User: How does this starting minibinder sit on its target, an HD domain-containing protein from Bacteroidales?

Target: MDKAKVMSQAEAEVMPVIMTFYEPGTPLTELLLTHSRLVAEKALDCMERHPELDLDAVEVARAALLHDIGIIRTDAKGIHCYGTEPYIRHGILGRAMLEEKGLQQEAMVCERHTGAGISAEEIEMAQMPLPVRDMLPQTMLEKLICYADKFYSKSGDPSKEKSPERIRTSLSRFGSASIERFDALRRLFG

Starting design: GIEDYFTEEEIRGNSALRYMYMFSEASERSGPEMPLDEDQMAMFQVFYALFGEDALKPFKPYIR

This is the structural model for those sequences.
Amino acid sequence: MDKAKVMSQAEAEVMPVIMTFYEPGTPLTELLLTHSRLVAEKALDCMERHPELDLDAVEVARAALLHDIGIIRTDAKGIHCYGTEPYIRHGILGRAMLEEKGLQQEAMVCERHTGAGISAEEIEMAQMPLPVRDMLPQTMLEKLICYADKFYSKSGDPSKEKSPERIRTSLSRFGSASIERFDALRRLFG
Amino acid sequence: GIEDYFTEEEIRGNSALRYMYMFSEASERSGPEMPLDEDQMAMFQVFYALFGEDALKPFKPYIR
Repeated sequence: MDKAKVMSQAEAEVMPVIMTFYEPGTPLTELLLTHSRLVAEKALDCMERHPELDLDAVEVARAALLHDIGIIRTDAKGIHCYGTEPYIRHGILGRAMLEEKGLQQEAMVCERHTGAGISAEEIEMAQMPLPVRDMLPQTMLEKLICYADKFYSKSGDPSKEKSPERIRTSLSRFGSASIERFDALRRLFG
Repeated sequence: GIEDYFTEEEIRGNSALRYMYMFSEASERSGPEMPLDEDQMAMFQVFYALFGEDALKPFKPYIR
């Protein structure tokens, strides 16, 4: 796989969509692109090690590049987001934005990528400001982007890849179900 | 932990307080060397909206 060619093609296809919502050259846009490119490259690396996945590389890169598109609508000042929505909503906001553009697969990746997914039970138990429904990755594409996303934070040093053990420690704050879901993703893509 | 700010009866009677208790204990086990990322900081927004500023006091050492 020529990752540079895949990335160049995916970026050319999705950049017009991103720039509908994002202004070039702002700290937020630079952070979004830095993070999403790292996630895309991680996802493509997983595909190279797992040829049985039978995924399209450009589709994977597109979904990774778009997965966080909703963050501009949220209140997360530490990562340059000055919107009004709670940050936990960035997945459903991204879904709505991409559905408006006719990008149904990429929209579902947005909704289902947060954490190691979020179950309806977890939403209800914690009283999260989200619709009470499962937001768990279902397709192989959704699972791959959810997995790759865990390795990079937008806060701290956005270019530093986390270890699987650091990811599990971070997820433990959300309970054992989150760790179990990540471990299942790791069996697929690790 | 969270039990310094809420009674056992309050925690038992509210699933969101129990979730916050779990989150607080896991954060203590992780230690201050593992600051919270944006997804975990999102839970502080949830807890703050539900319980006010007192809900955030146990987590201040872990916020960057």

Model: The binder's second helix runs from target Met125 and Ala126 to Arg173 and Phe174. The following loop crosses Arg173, and the third helix reaches target Tyr87, Ile88 and Ser153 through Ser155. All structures and effects on binding here are computed, not measured. Each design is compared with the parent sequence, the best so far.

User: What does Asp39Ile do? This third-helix aspartate lies near the like charge of target Asp149.

Model: Predicted affinity falls sharply, and the binder cannot be placed reliably. Any relief from repulsion seems outweighed, perhaps because the site needs a polar side chain.

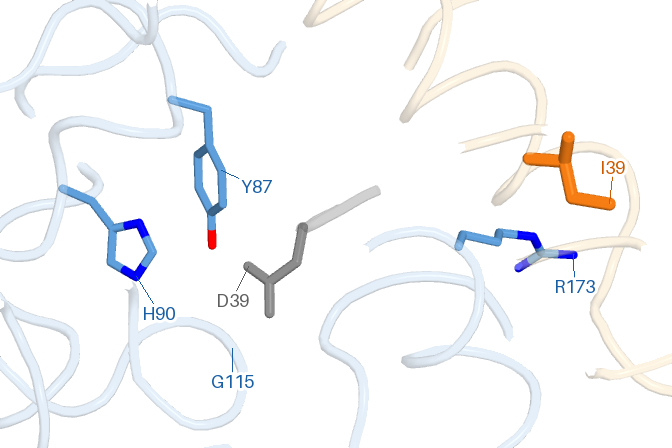
Asp39Ile laid onto the earlier pose near target Tyr87, His90 and Arg173, with the old side chain gray, the new orange and target residues blue. Throughout, dashed lines are the polar contacts of just the one model drawn; the text goes by what most predictions agree on, which may be fewer bonds.

User: And Ala16Met? This second-helix alanine rests against target Ala126 and Gln127, with a backbone hydrogen bond to Met125.

Model: It is a far poorer predicted binder. Methionine only grazes target Ala126 and Arg173, and binder Ser15 and Tyr19 lose their packing against Met125. Its bulk probably prevents the backbones from meeting.

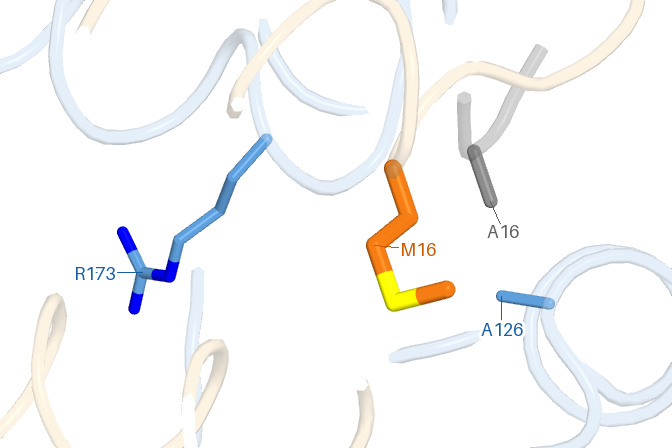
Ala16Met in the new pose, beside target Ala126 and Arg173.

User: What about Ala42Gly, where the third helix meets target Tyr87 and Ile88?

Model: This design outperforms by a wide margin in silico and becomes the parent sequence. Glycine just brushes Tyr87, but new hydrogen bonds join the binder's Pro35 backbone to target Arg173 and its Asp37 to target Ser170. Losing the methyl group may let that loop settle closer.

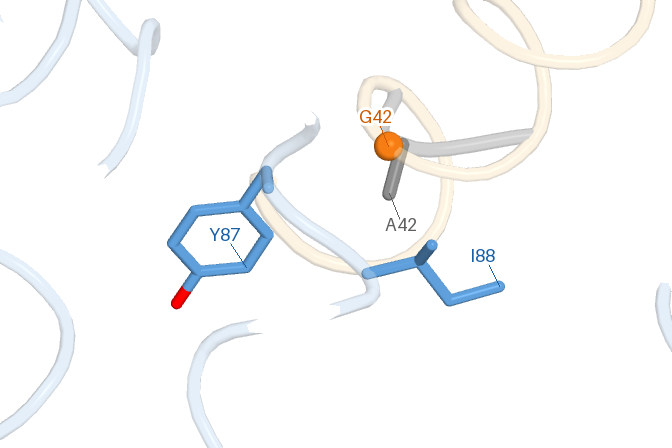
Ala42Gly beside target Tyr87 and Ile88.

User: How does Ala16Leu fare, at the alanine against target Met125, Ala126 and Gln127?

Model: Predicted binding is much weaker. The binder shifts, leucine scarcely reaches target Ala126 and Arg173, and binder Ser15 and Tyr19 lose hold of Met125. As with methionine, there seems to be too little room.

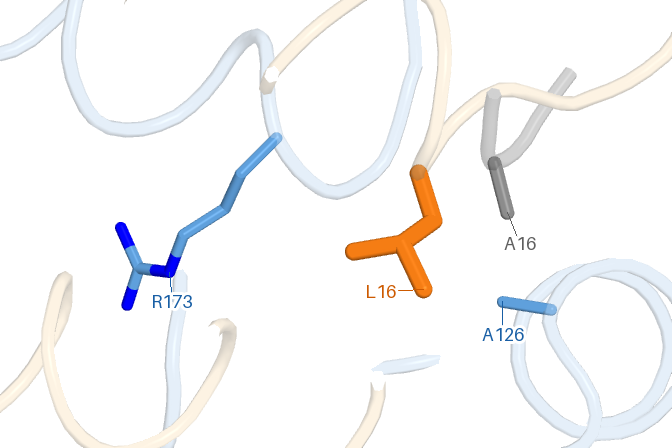
Ala16Leu in the new pose, beside target Ala126 and Arg173.

User: And Met34Ala? This loop methionine lies across target Arg166, Thr169 and Ser170, its backbone hydrogen-bonded to Arg173.

Model: The edit is predicted to be strongly deleterious. The backbone bond survives, but the packing goes, along with hydrogen bonds from binder Pro35, Asp37 and Gln40. A large side chain likely braces the loop.

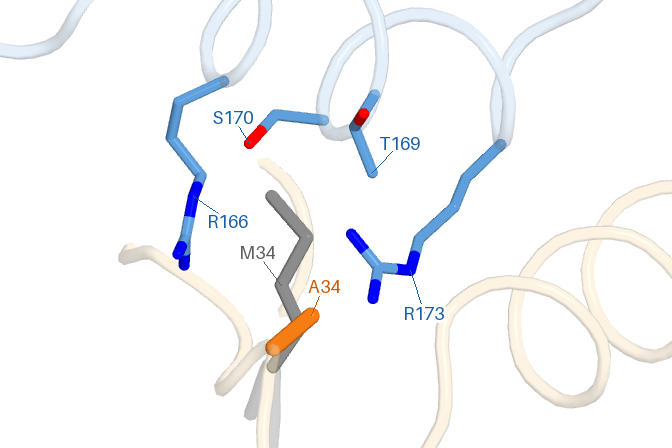
Met34Ala with target Arg166, Thr169, Ser170 and Arg173.

User: What about Tyr19Val with Met22Leu, in the second helix? The tyrosine contacts target Met125, Ala126 and the Phe174 backbone; the methionine touches Phe174 and Gly175.

Model: Together they are predicted to be neutral, and neither is kept. Valine still meets Met125 and Ala126, while leucine makes no lasting contact. That packing apparently does not require an aromatic ring.

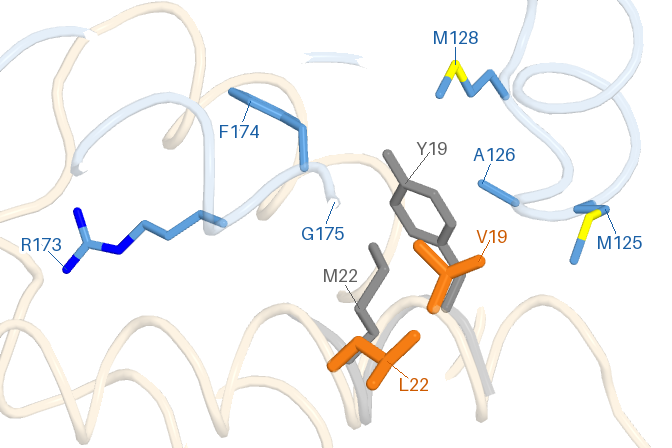
Tyr19Val and Met22Leu near target Met125, Ala126, Phe174 and Gly175.

User: What happens with Phe23Tyr? This second-helix ring lies against target Arg173 and Phe174.

Model: Predicted affinity falls steeply, and no dependable pose emerges. The added hydroxyl may be crowded, or buried without a hydrogen-bond partner.

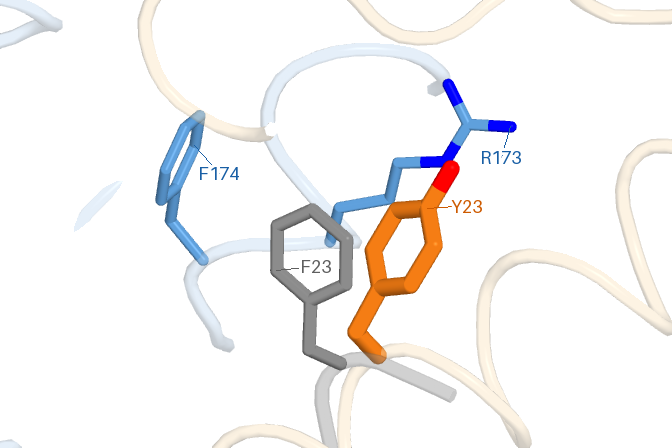
Phe23Tyr laid onto the earlier pose, with target Arg173 and Phe174.

User: And Phe23Gln with Leu36Asp? Like the ring, this loop leucine leans on target Arg173.

Model: The pair underperforms badly in silico, leaving the binder's placement uncertain. Aspartate could in principle pair with arginine, but lost nonpolar packing probably matters more. This design cannot apportion the blame.

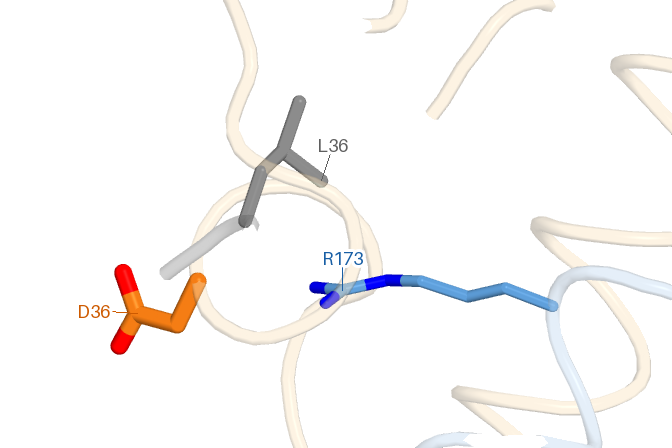
Leu36Asp laid onto the earlier pose, with target Arg173.

User: What does Tyr21Lys do, at a second-helix position with no persistent target contact?

Model: Predicted binding is stronger, and the edit joins Ala42Gly in the parent sequence. Lysine has no regular partner on the target either, and binder Glu38 stops touching target Ile79. The contacts do not explain the gain.

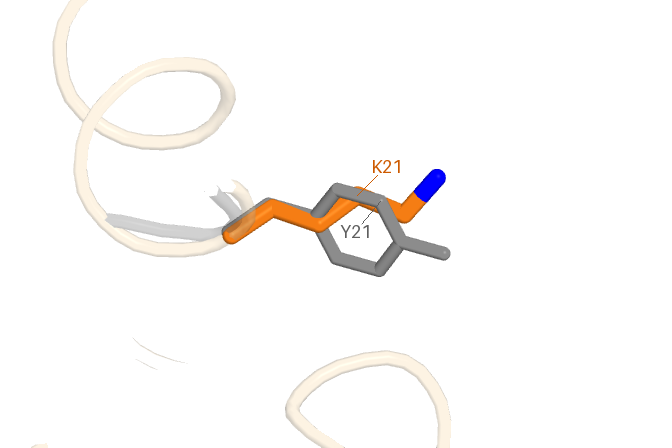
Tyr21Lys, with no target residue close enough to draw.

User: How about Ser30Ile with Pro58Ile? The second-helix serine skims target Thr169 and Ser172; the fourth-helix proline has no consistent contact.

Model: Predicted affinity rises, and both edits are carried forward. Binder Ile30 nestles against target Thr169 and Arg173, Ile58 stays off the interface, and Tyr19 loses its hydrogen bond to target Phe174. Added nonpolar packing is a plausible cause, though neither edit is isolated.

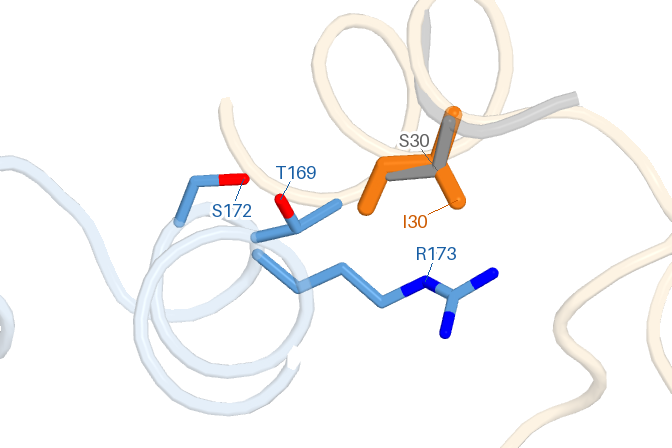
Ser30Ile with target Thr169, Ser172 and Arg173.

User: And Tyr19Trp with Phe23Arg? The tyrosine rests on target Met125 and Ala126, the phenylalanine on Arg173 and Phe174.

Model: This is a much poorer predicted binder. The pose changes, bringing tryptophan against target Asp75, Glu85 and Pro86 and arginine into a salt bridge with Asp75, while the hydrogen bonds to Met125 disappear. Repulsion from Arg173 or tryptophan's bulk could be responsible.

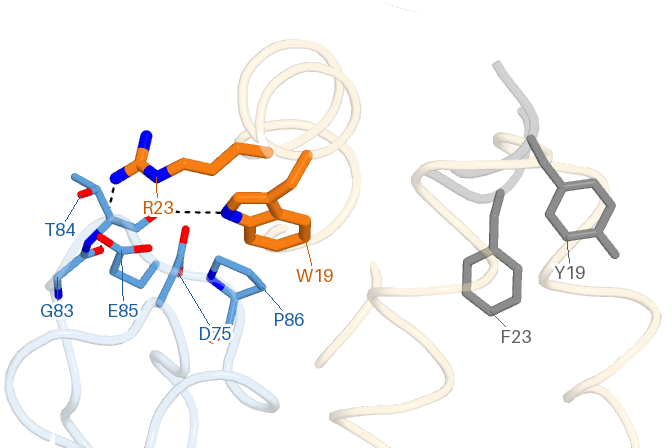
Tyr19Trp and Phe23Arg in the new pose, near target Asp75, Thr84, Glu85 and Pro86.

User: What about Phe23Gln alone, replacing the ring against target Arg173 and Phe174?

Model: Predicted binding is far weaker. The binder moves, glutamine lands on target Pro86, and binder Ser15 and Ala16 release Met125. The nonpolar ring appears to keep the whole helix in position.

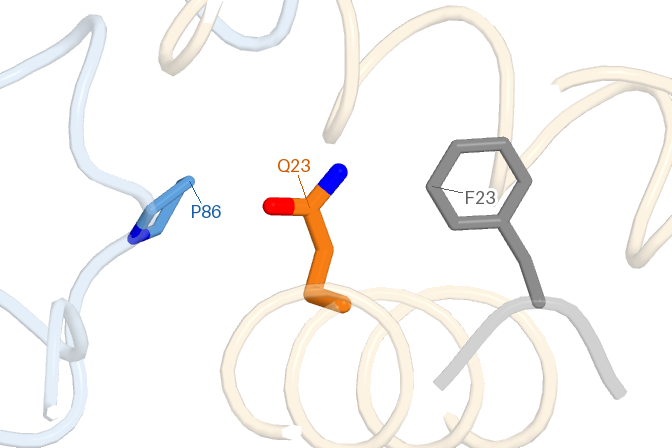
Phe23Gln in the new pose, beside target Pro86.

User: And Asp37His with Arg64His? The loop aspartate forms a salt bridge with target Lys162; the terminal arginine has no stable contact.

Model: Predicted affinity holds about level, so the parent sequence stays. Binder His37 hydrogen-bonds to target Ser170, and His64 remains unengaged. The salt bridge seems replaceable, possibly offset by the new bond.

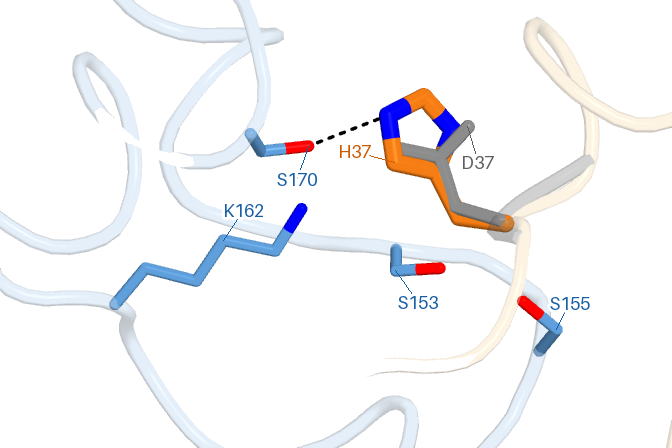
Asp37His near target Ser153, Ser155, Lys162 and Ser170.

User: How does Ser15Met with Met34Tyr fare? The serine touches target Met125 and hydrogen-bonds to its backbone; binder Met34 covers target Arg166, Thr169 and Ser170.

Model: The pair is predicted to be neutral and is not adopted. Binder Met15 still touches Met125, while Tyr34 lies against Arg166 and retains the backbone bond to target Arg173. Unlike alanine, tyrosine may be large enough to support the loop.

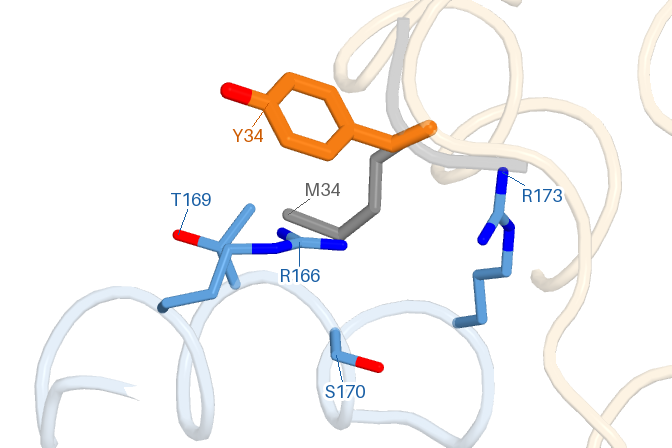
Met34Tyr with target Arg166, Thr169, Ser170 and Arg173.

User: What does Ile30Thr do, where the isoleucine meets target Thr169 and Arg173?

Model: It roughly matches the parent sequence in silico, so isoleucine stays. Threonine keeps the Thr169 contact and hydrogen-bonds to Arg173, suggesting that either branched side chain can serve.

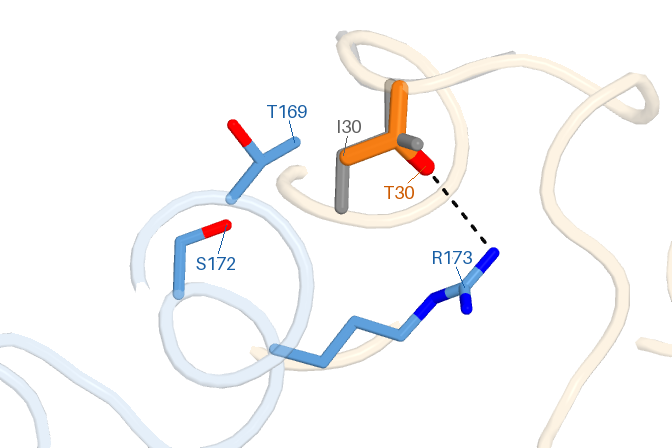
Ile30Thr with target Thr169, Ser172 and Arg173.

User: And Gln40His? This third-helix glutamine hydrogen-bonds to target Ser170 and Arg173 and sits against Phe174.

Model: Predicted binding is essentially unchanged, and glutamine is retained. Histidine preserves those interactions, and binder Asp37 gains a hydrogen bond to Ser170. The polar ring probably stands in for the amide.

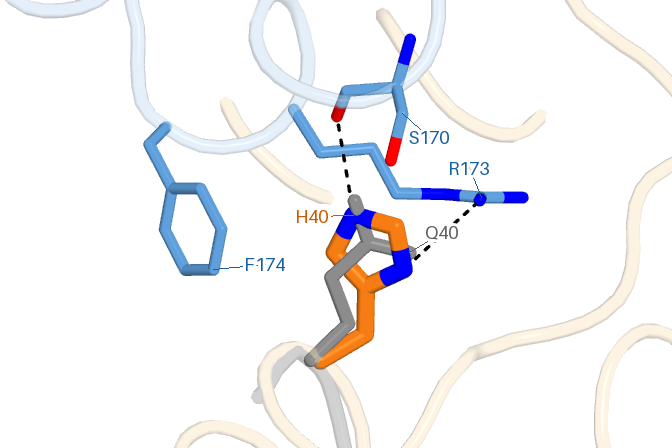
Gln40His with target Ser170, Arg173 and Phe174.

User: What about Phe23Leu with Tyr62Asp? The phenylalanine presses on target Arg173 and Phe174; the fourth-helix tyrosine only brushes Arg173.

Model: The design underperforms heavily in silico. Leucine touches both of the ring's partners and aspartate has no lasting contact, but binder Met22 loses Phe174, and Ser27 and Leu36 lose interactions with Arg173. Leucine may fill the space poorly, although Tyr62Asp could also contribute.

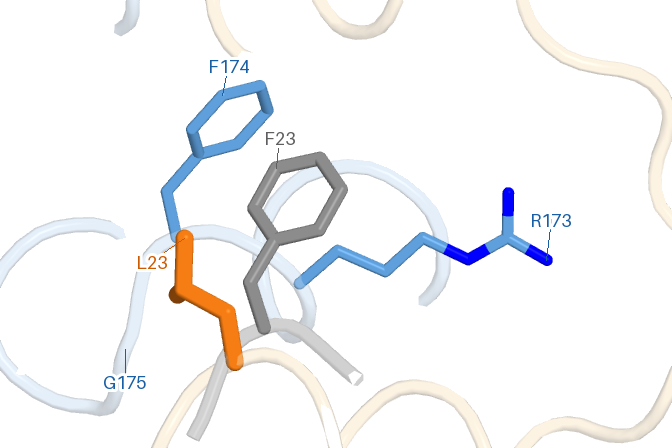
Phe23Leu with target Arg173, Phe174 and Gly175.

User: Which design is best overall?

Model: The one carrying Tyr21Lys, Ser30Ile, Ala42Gly and Pro58Ile, a far better predicted binder than the start, with a confidently modelled interface.

Final design: GIEDYFTEEEIRGNSALRYMKMFSEASERIGPEMPLDEDQMGMFQVFYALFGEDALKIFKPYIR

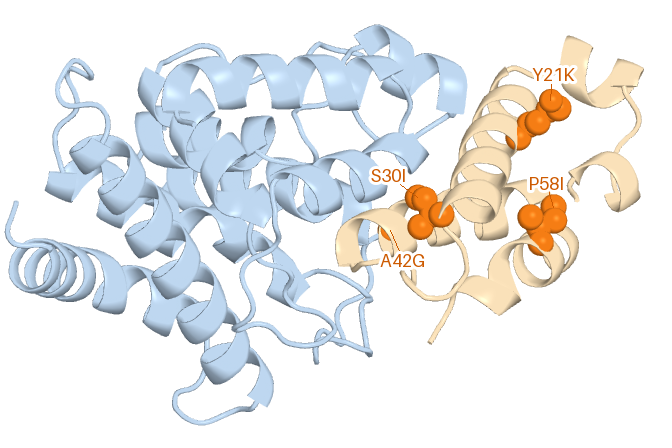
The final complex, with the target pale blue, the binder pale orange and side chains that differ from the start as orange spheres.

User: What does this target want from a binder?

Model: The predictions favor close packing around target Arg173 and Phe174: phenylalanine at binder position 23, a large side chain such as methionine or tyrosine at 34, isoleucine or threonine at 30, and hydrogen-bonding glutamine or histidine at 40. Small residues suit the tight approaches, with alanine at 16 beside target Met125 and glycine at 42 beside Tyr87. Lysine is favored at 21 for unclear reasons. Binder Glu38 makes polar contacts with target Ser153 through Ser155, though no edit tests their importance.

Binder positions 15, 19, 22 and 37 tolerate some change. The predictions argue against bulk at 16, alanine at 34, isoleucine in place of Asp39, and replacing Phe23, even with tyrosine.